The target was the plasmid stabilisation system protein from Methylomusa anaerophila.

Target sequence: MVRYKLLIRKGALRQLESIVDYIAQDRPQVAQLQADKILDTIQLLDEFPFMGPITRDPKLAKKNYRVLPVEEYLVLYLINEDEDTVIVERILSAKQYSYYL

Starting nanobody (VHH), numbered sequentially along the chain: QVQLVESGGGLVQAGGSLRLSCAASRRLSPDDFMAWFRQAPGKEREFVAKIIISFGYPTYGDSVKGRFTISRDNAEYLVYLQMDSLKPEDTAVYYCAASNDPAWLNREDGYDYWGQGTQVTVSS

Predicted starting complex, target first:
Amino acid sequence: MVRYKLLIRKGALRQLESIVDYIAQDRPQVAQLQADKILDTIQLLDEFPFMGPITRDPKLAKKNYRVLPVEEYLVLYLINEDEDTVIVERILSAKQYSYYL
Amino acid sequence: QVQLVESGGGLVQAGGSLRLSCAASRRLSPDDFMAWFRQAPGKEREFVAKIIISFGYPTYGDSVKGRFTISRDNAEYLVYLQMDSLKPEDTAVYYCAASNDPAWLNREDGYDYWGQGTQVTVSS
């Protein structure tokens, strides 16, 4: 079984932090559960890097971007197969970016 | 280059508590990840816990969830592992680890820097 290295871009980490901070203003326990679910789902990409389908956005699909929905959010990522590396590029609102799905 | 030094290990009876500390030789970047691993004799290093320094968000291995707490100092160059309800199975050398890149891994190959380790022994 090939295990992939996972990189999370600094921009994606800031997007996650912003999502959690926004939710936590009113619902701090929900914010924690949401962060747990997003990060646990990203962790699966080390064993199952291809579980997210190629995005439906034509420009990003040409660059082999994959999208992984996690409840109200999505994880946009790339796979570098030559280096066995998954790169998480963005963590976004699924409502604002539903056309990626 | 970062040097990591663990402290706080020792002998404790089952059900007891210990707090480990990991000191870094320089201030860690807010985007850095810090982790604890442990290794019992004859076994591979096992992921224990990790934390995103800037966010302060922790994750835990299944065997320690609910009993161990990872945290960071406000100065962002000390990381702690509070170990409660210790069991003989927790006996191991505990290592802190850090990475140059924002690698989000539960595996040792995601980390570039390692401390020398501190022994934790839990007697029954």

All structures and effects on binding described here came from computational prediction, not from experiments.

The first mutant, A103L with R107M, was disfavored by the calculation. In the template (the best design so far), binder Ala103 lay at the edge of target Lys5, Leu6 and Leu7. Binder Arg107 formed a salt bridge with target Asp46, but also rested against the like-charged Arg3. Methionine removed both charge interactions and leucine added bulk beside the target strand. The mutant could not be placed reliably, so neither effect could be singled out.

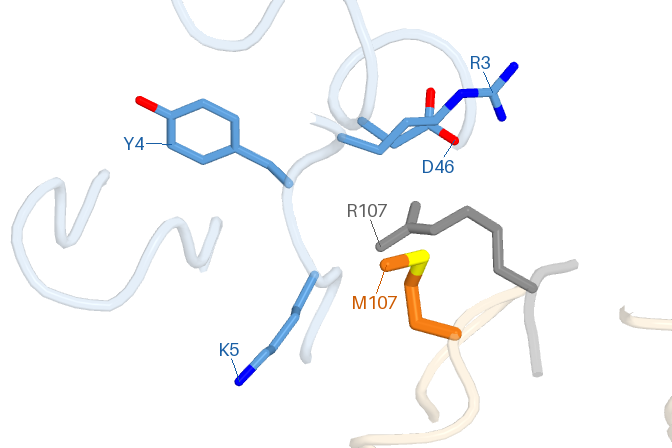
R107M near target Arg3, Tyr4, Lys5 and Asp46, with the old side chain in gray, the new one in orange and target residues in blue. In every panel, a dashed line is a polar contact in that particular model; a bond that most other predictions lack is treated as absent in the text.

Combining A103G with R107S was predicted to diminish binding. These CDR3 substitutions shrank both side chains, removing the methyl group near target Leu7 and the charge that paired with target Asp46. No dependable binding mode emerged to show which mattered.

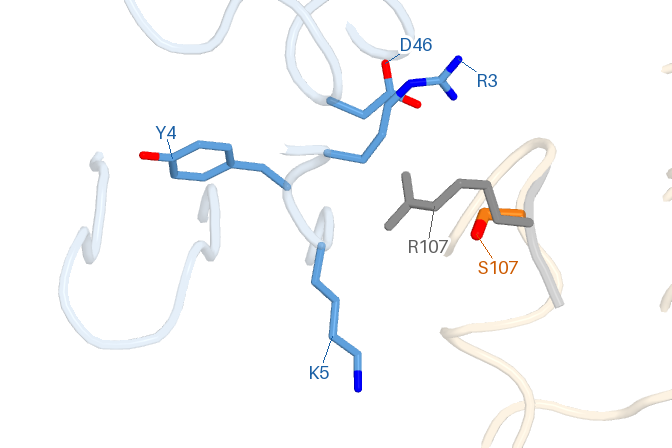
R107S, with the mutant laid onto the template's pose, near target Arg3, Lys5 and Asp46.

Predicted affinity decreased with D31N and I52V. Binder Asp31 in CDR1 had rested on target Lys10, and binder Ile52 in CDR2 on target Leu13. Losing a negative charge beside a lysine or trimming a hydrophobic contact could have been costly, but the mutant's placement was too uncertain to tell.

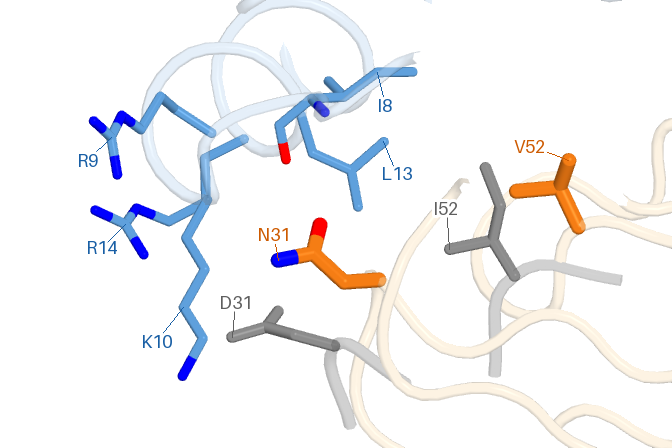
D31N and I52V near target Lys10, Leu13 and Arg14.

D31Q together with F55R was expected to reduce affinity. Binder Phe55 had covered Leu16, Glu17 and Val20 on a target helix. Arginine probably suited this largely nonpolar patch poorly, despite the nearby glutamate. However, position 31 also lost its charge, and the complex was not modelled with confidence.

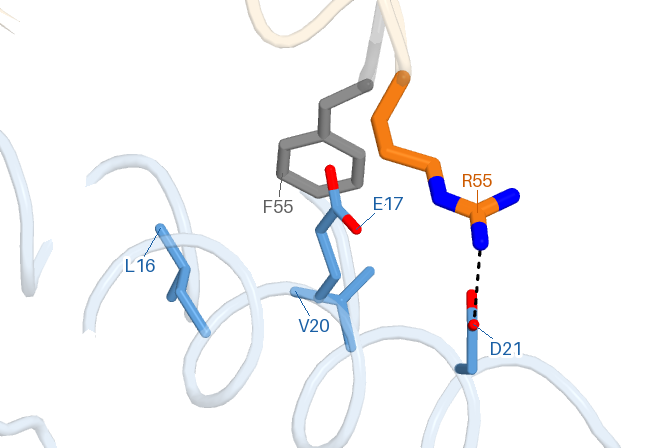
F55R beside target Leu16, Glu17, Val20 and Asp21.

The calculation disfavored L105F with R107L. Binder Leu105 had sat against target Leu6, where a rigid aromatic ring may have fitted less easily, while leucine at 107 could not pair with target Asp46. No trustworthy pose was obtained, and the starting nanobody remained the template.

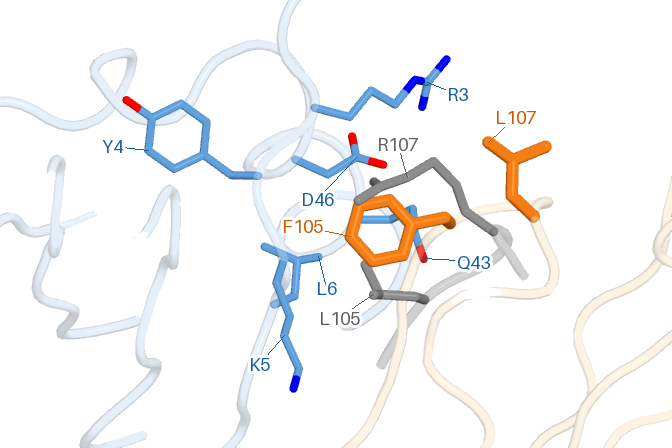
L105F and R107L near target Arg3, Leu6, Gln43 and Asp46.

S54G with R107S was predicted to boost binding, and the mutant became the template. Binder position 54 had no consistent target contact before or after. Ser107 only grazed target Lys5, giving up both the salt bridge with target Asp46 and the proximity to target Arg3, so that bridge was evidently dispensable.

The nanobody also shifted. Its Phe55 backbone gained a hydrogen bond to target Gln32, and its Lys50 lost one to target Gln43. Binder Tyr57 traded a hydrogen bond with the backbone of target Gln32 for one with that of Asp40, and its packing moved from Ala35 to Asp36. Since R107S had fared differently alongside A103G, its effect seemed to depend on context; glycine at 54 may have helped CDR2 settle.

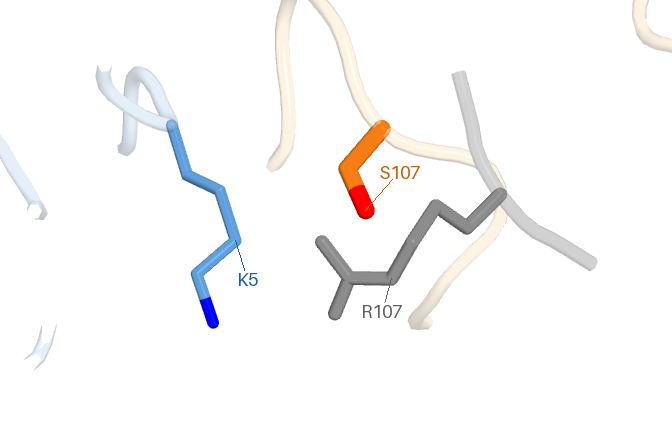
R107S near target Lys5, with the old binder laid onto the new pose.

Predicted affinity increased with P30G and A103G, and both were carried forward. Binder Pro30 had leaned on target Glu17, whereas Gly30 made no steady contact. Binder position 103 kept its backbone hydrogen bond with target Ile8. The contacts did not explain the gain, though glycine may have let the loops relax. A103G had earlier been part of a disfavored pair, so it could not be called helpful in itself.

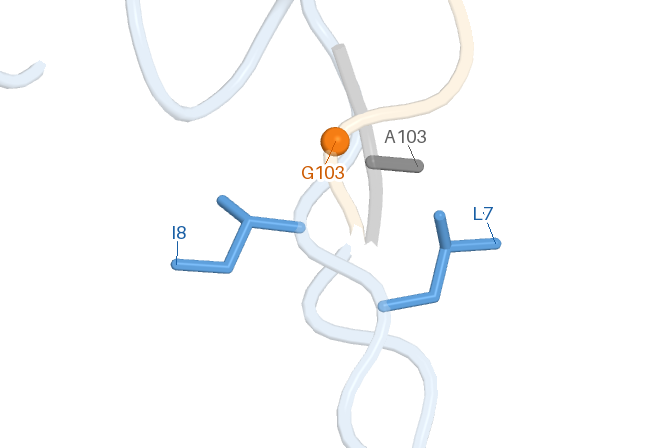
A103G beside target Leu7 and Ile8.

D31N with D101E was strongly disfavored by the calculation. In this template, binder Asp31 formed salt bridges with target Lys10 and Arg14 and touched Leu13, while binder Asp101 lay against target Lys10. Neutral asparagine could not sustain those bridges, and glutamate lengthened the other acid. Either may have contributed, as the mutant had no well-defined position on the target.

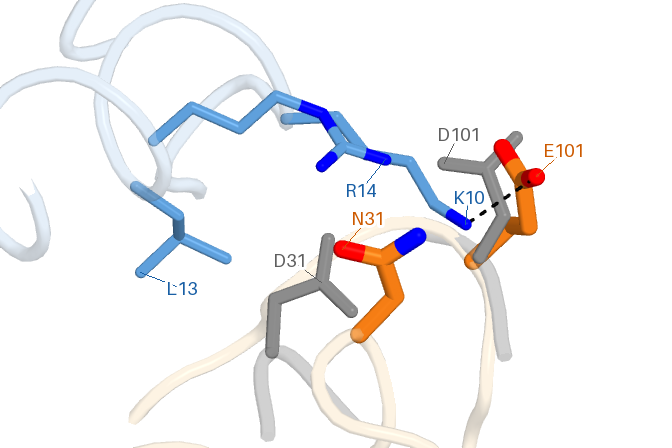
D31N and D101E near target Lys10, Leu13 and Arg14.

Y57L and T59P, both in CDR2, were expected to reduce affinity sharply. Binder Tyr57 had packed against target Leu39 and Gln43 and hydrogen-bonded to Asp40 and Gln43. Binder Thr59 had also bonded to target Gln43. Neither new side chain could form hydrogen bonds, and proline may have distorted the backbone, but no reliable model was available to confirm this.

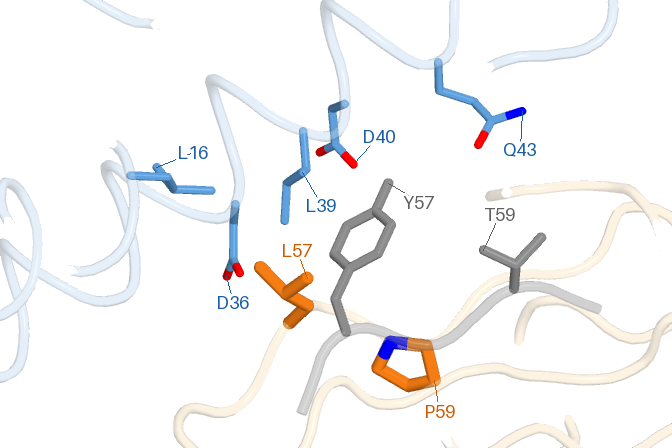
Y57L and T59P near target Leu39, Asp40 and Gln43.

With P102D and D109E, predicted affinity increased greatly, giving a new template. Binder Pro102 had simply rested on target Leu7. Asp102 kept that contact and added packing and a salt bridge with target Arg9, plus a hydrogen bond to the Lys10 backbone. Binder Asp109 had scarcely reached target Lys5, but the longer Glu109 formed a salt bridge with it. Elsewhere, binder Leu105 gained contact with target Ile42, and binder Tyr57 stopped packing against target Gln43. Matching acids to this basic stretch of the target was the likely benefit, although their separate shares were unknown.

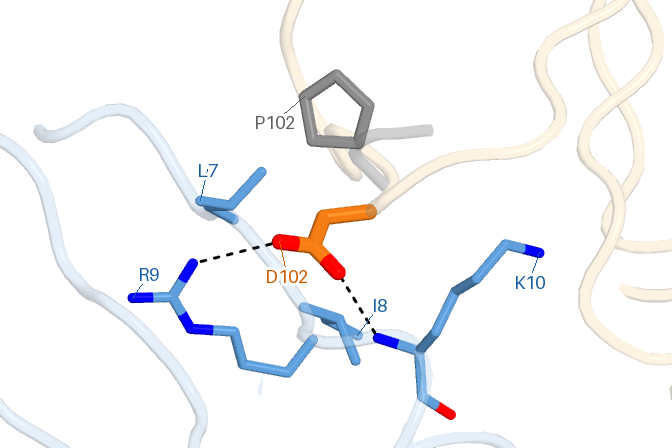
P102D beside target Leu7, Ile8, Arg9 and Lys10.

Applied to this template, D31N with D101E was predicted to diminish binding. Binder Asn31 only brushed target Lys10, Leu13, Arg14 and Glu17, losing the aspartate's packing and its salt bridges with Lys10 and Arg14. Binder Asp32 also lost its bridge to target Lys10, while position 101 stayed marginal with either acid. This suggested that CDR1 had loosened its hold with nothing to compensate.

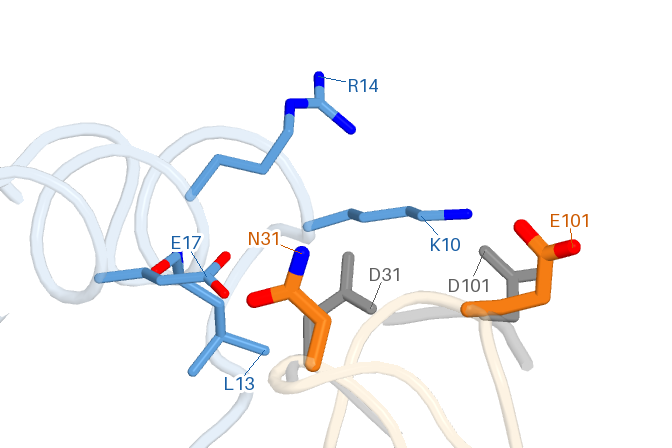
D31N and D101E near target Lys10, Leu13, Arg14 and Glu17.

The calculation strongly disfavored I52D with S107G. Binder Ile52 had been packed against target Leu39, whereas binder Ser107 hardly met target Lys5. Putting a charge against a hydrophobic surface was the more plausible cause, though the substitutions were not separated and the mutant's pose was unresolved.

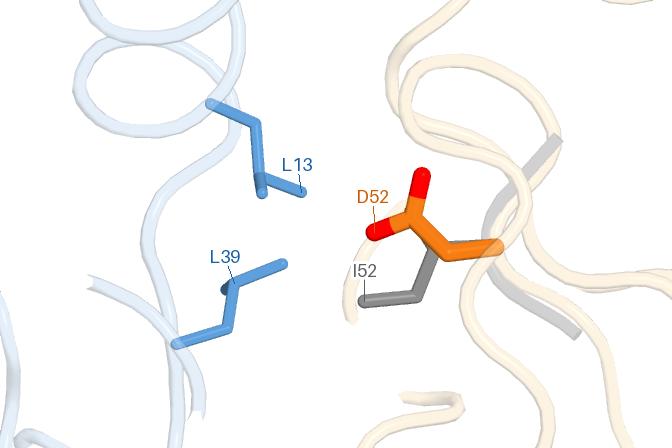
I52D, with the mutant laid onto the template's pose, near target Leu13 and Leu39.

Predicted affinity decreased for Y57F with S107D. Binder Phe57 packed against target Leu39, Asp40 and Gln43, but without the hydroxyl it lost the hydrogen bond to Asp40. Asp107 remained at the fringe of target Lys5 and formed no salt bridge. Binder Glu109 lost its own bridge to that lysine, and binder Ile52 left target Leu39. The extra ring contacts apparently did not offset these losses.

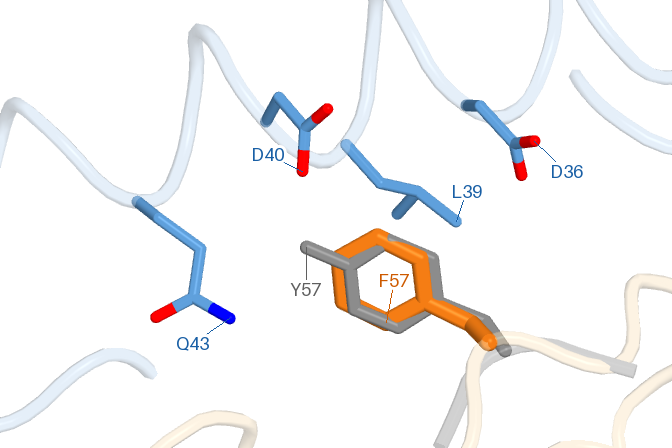
Y57F beside target Asp36, Leu39, Asp40 and Gln43.

S29R with D31T was expected to enhance affinity, and both substitutions entered the template. Binder Thr31 packed against target Lys10, Leu13 and Arg14, and binder Phe55 gained contact with target Ala35. Yet the salt bridges from binder positions 31 and 32 disappeared, and Arg29, replacing a serine with no steady contact, came near the like-charged target Lys10. The contacts explained this result only partly. Position 31 evidently did not require a charge, and branched threonine may have preserved packing that asparagine had not.

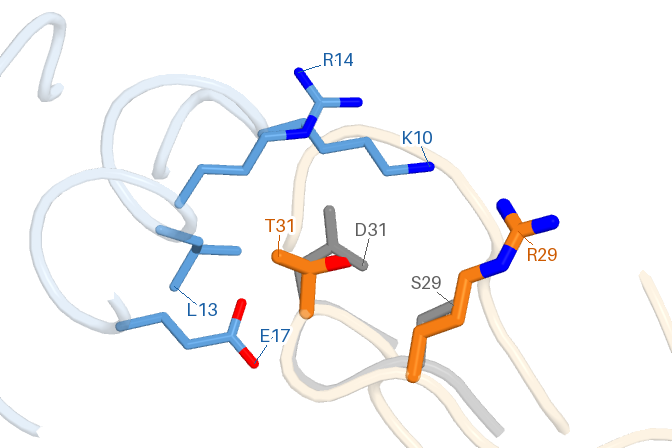
D31T and S29R near target Lys10, Leu13, Arg14 and Glu17.

N100F with G103V was disfavored by the calculation. Binder positions 100 and 103 kept their backbone hydrogen bonds to target Lys10 and Ile8, respectively. Val103 added contact with target Leu13, binder Tyr57 gained a bond to the target Asp40 backbone, and binder Arg29 moved away from target Lys10. However, binder Ile52 and Phe55 both lost contact with target Leu39. Added bulk in CDR3 may have displaced CDR2.

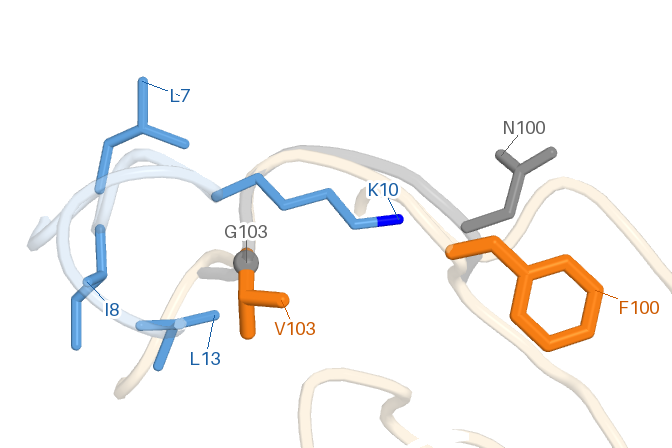
G103V and N100F near target Leu7, Ile8, Lys10 and Leu13.

F55L with N100R was predicted to boost binding, and both were kept. Binder Leu55 still covered target Leu16, Glu17 and Val20 and retained the backbone hydrogen bond to Gln32, but no longer reached Ala35 or Leu39. Binder Arg100 kept the backbone bond to target Lys10, and binder Ile52 lost contact with target Leu39. No new contact accounted for the gain, and losing the Leu39 contacts was evidently not harmful in every setting.

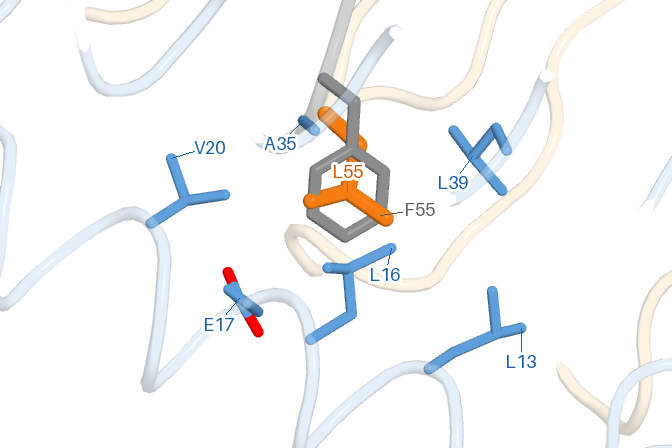
F55L beside target Leu16, Glu17, Val20, Ala35 and Leu39.

This mutant was the best design overall, with a confidently modelled interface and a far higher predicted affinity than the starting nanobody. It carried S29R, P30G, D31T, S54G, F55L, N100R, P102D, A103G, R107S and D109E.

Final sequence: QVQLVESGGGLVQAGGSLRLSCAASRRLRGTDFMAWFRQAPGKEREFVAKIIIGLGYPTYGDSVKGRFTISRDNAEYLVYLQMDSLKPEDTAVYYCAASRDDGWLNSEEGYDYWGQGTQVTVSS

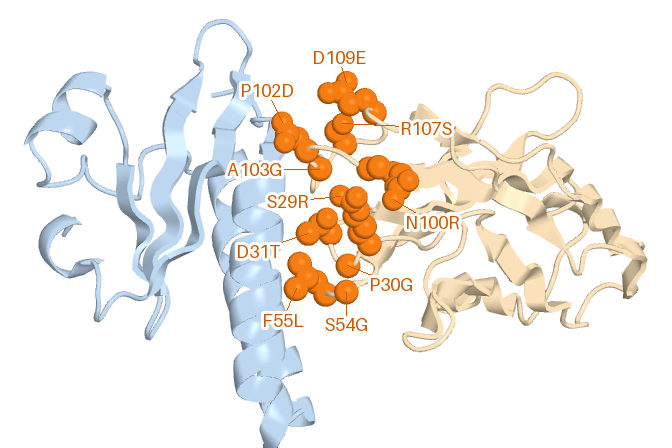
The final complex, with the target in pale blue, the binder in pale orange and side chains that differ from the start as orange spheres.

The predictions favored a CDR3 lying along the target strand, with binder Gly103 and Leu105 pairing through their backbones with target Ile8 and Leu6. Binder Trp104 and Leu105 supplied hydrophobic packing, and Asn106 added hydrogen bonds to the target backbone, though 104 and 106 were never varied. The clearest gain came with Asp102 and Glu109 together, facing target Arg9 and Lys5.

On the target helices, the predictions favored leucine at binder position 55 over Leu16 and Val20, and tyrosine at 57, covering Leu39 and bonding to Asp40. Binder Thr31 and Phe33 met target Leu13, and serine sufficed at binder position 107. Changes to avoid, all judged only in pairs, included charges at binder positions 52 or 55, amides at 31, side chains larger than alanine at 103, and loss of the Tyr57 hydroxyl.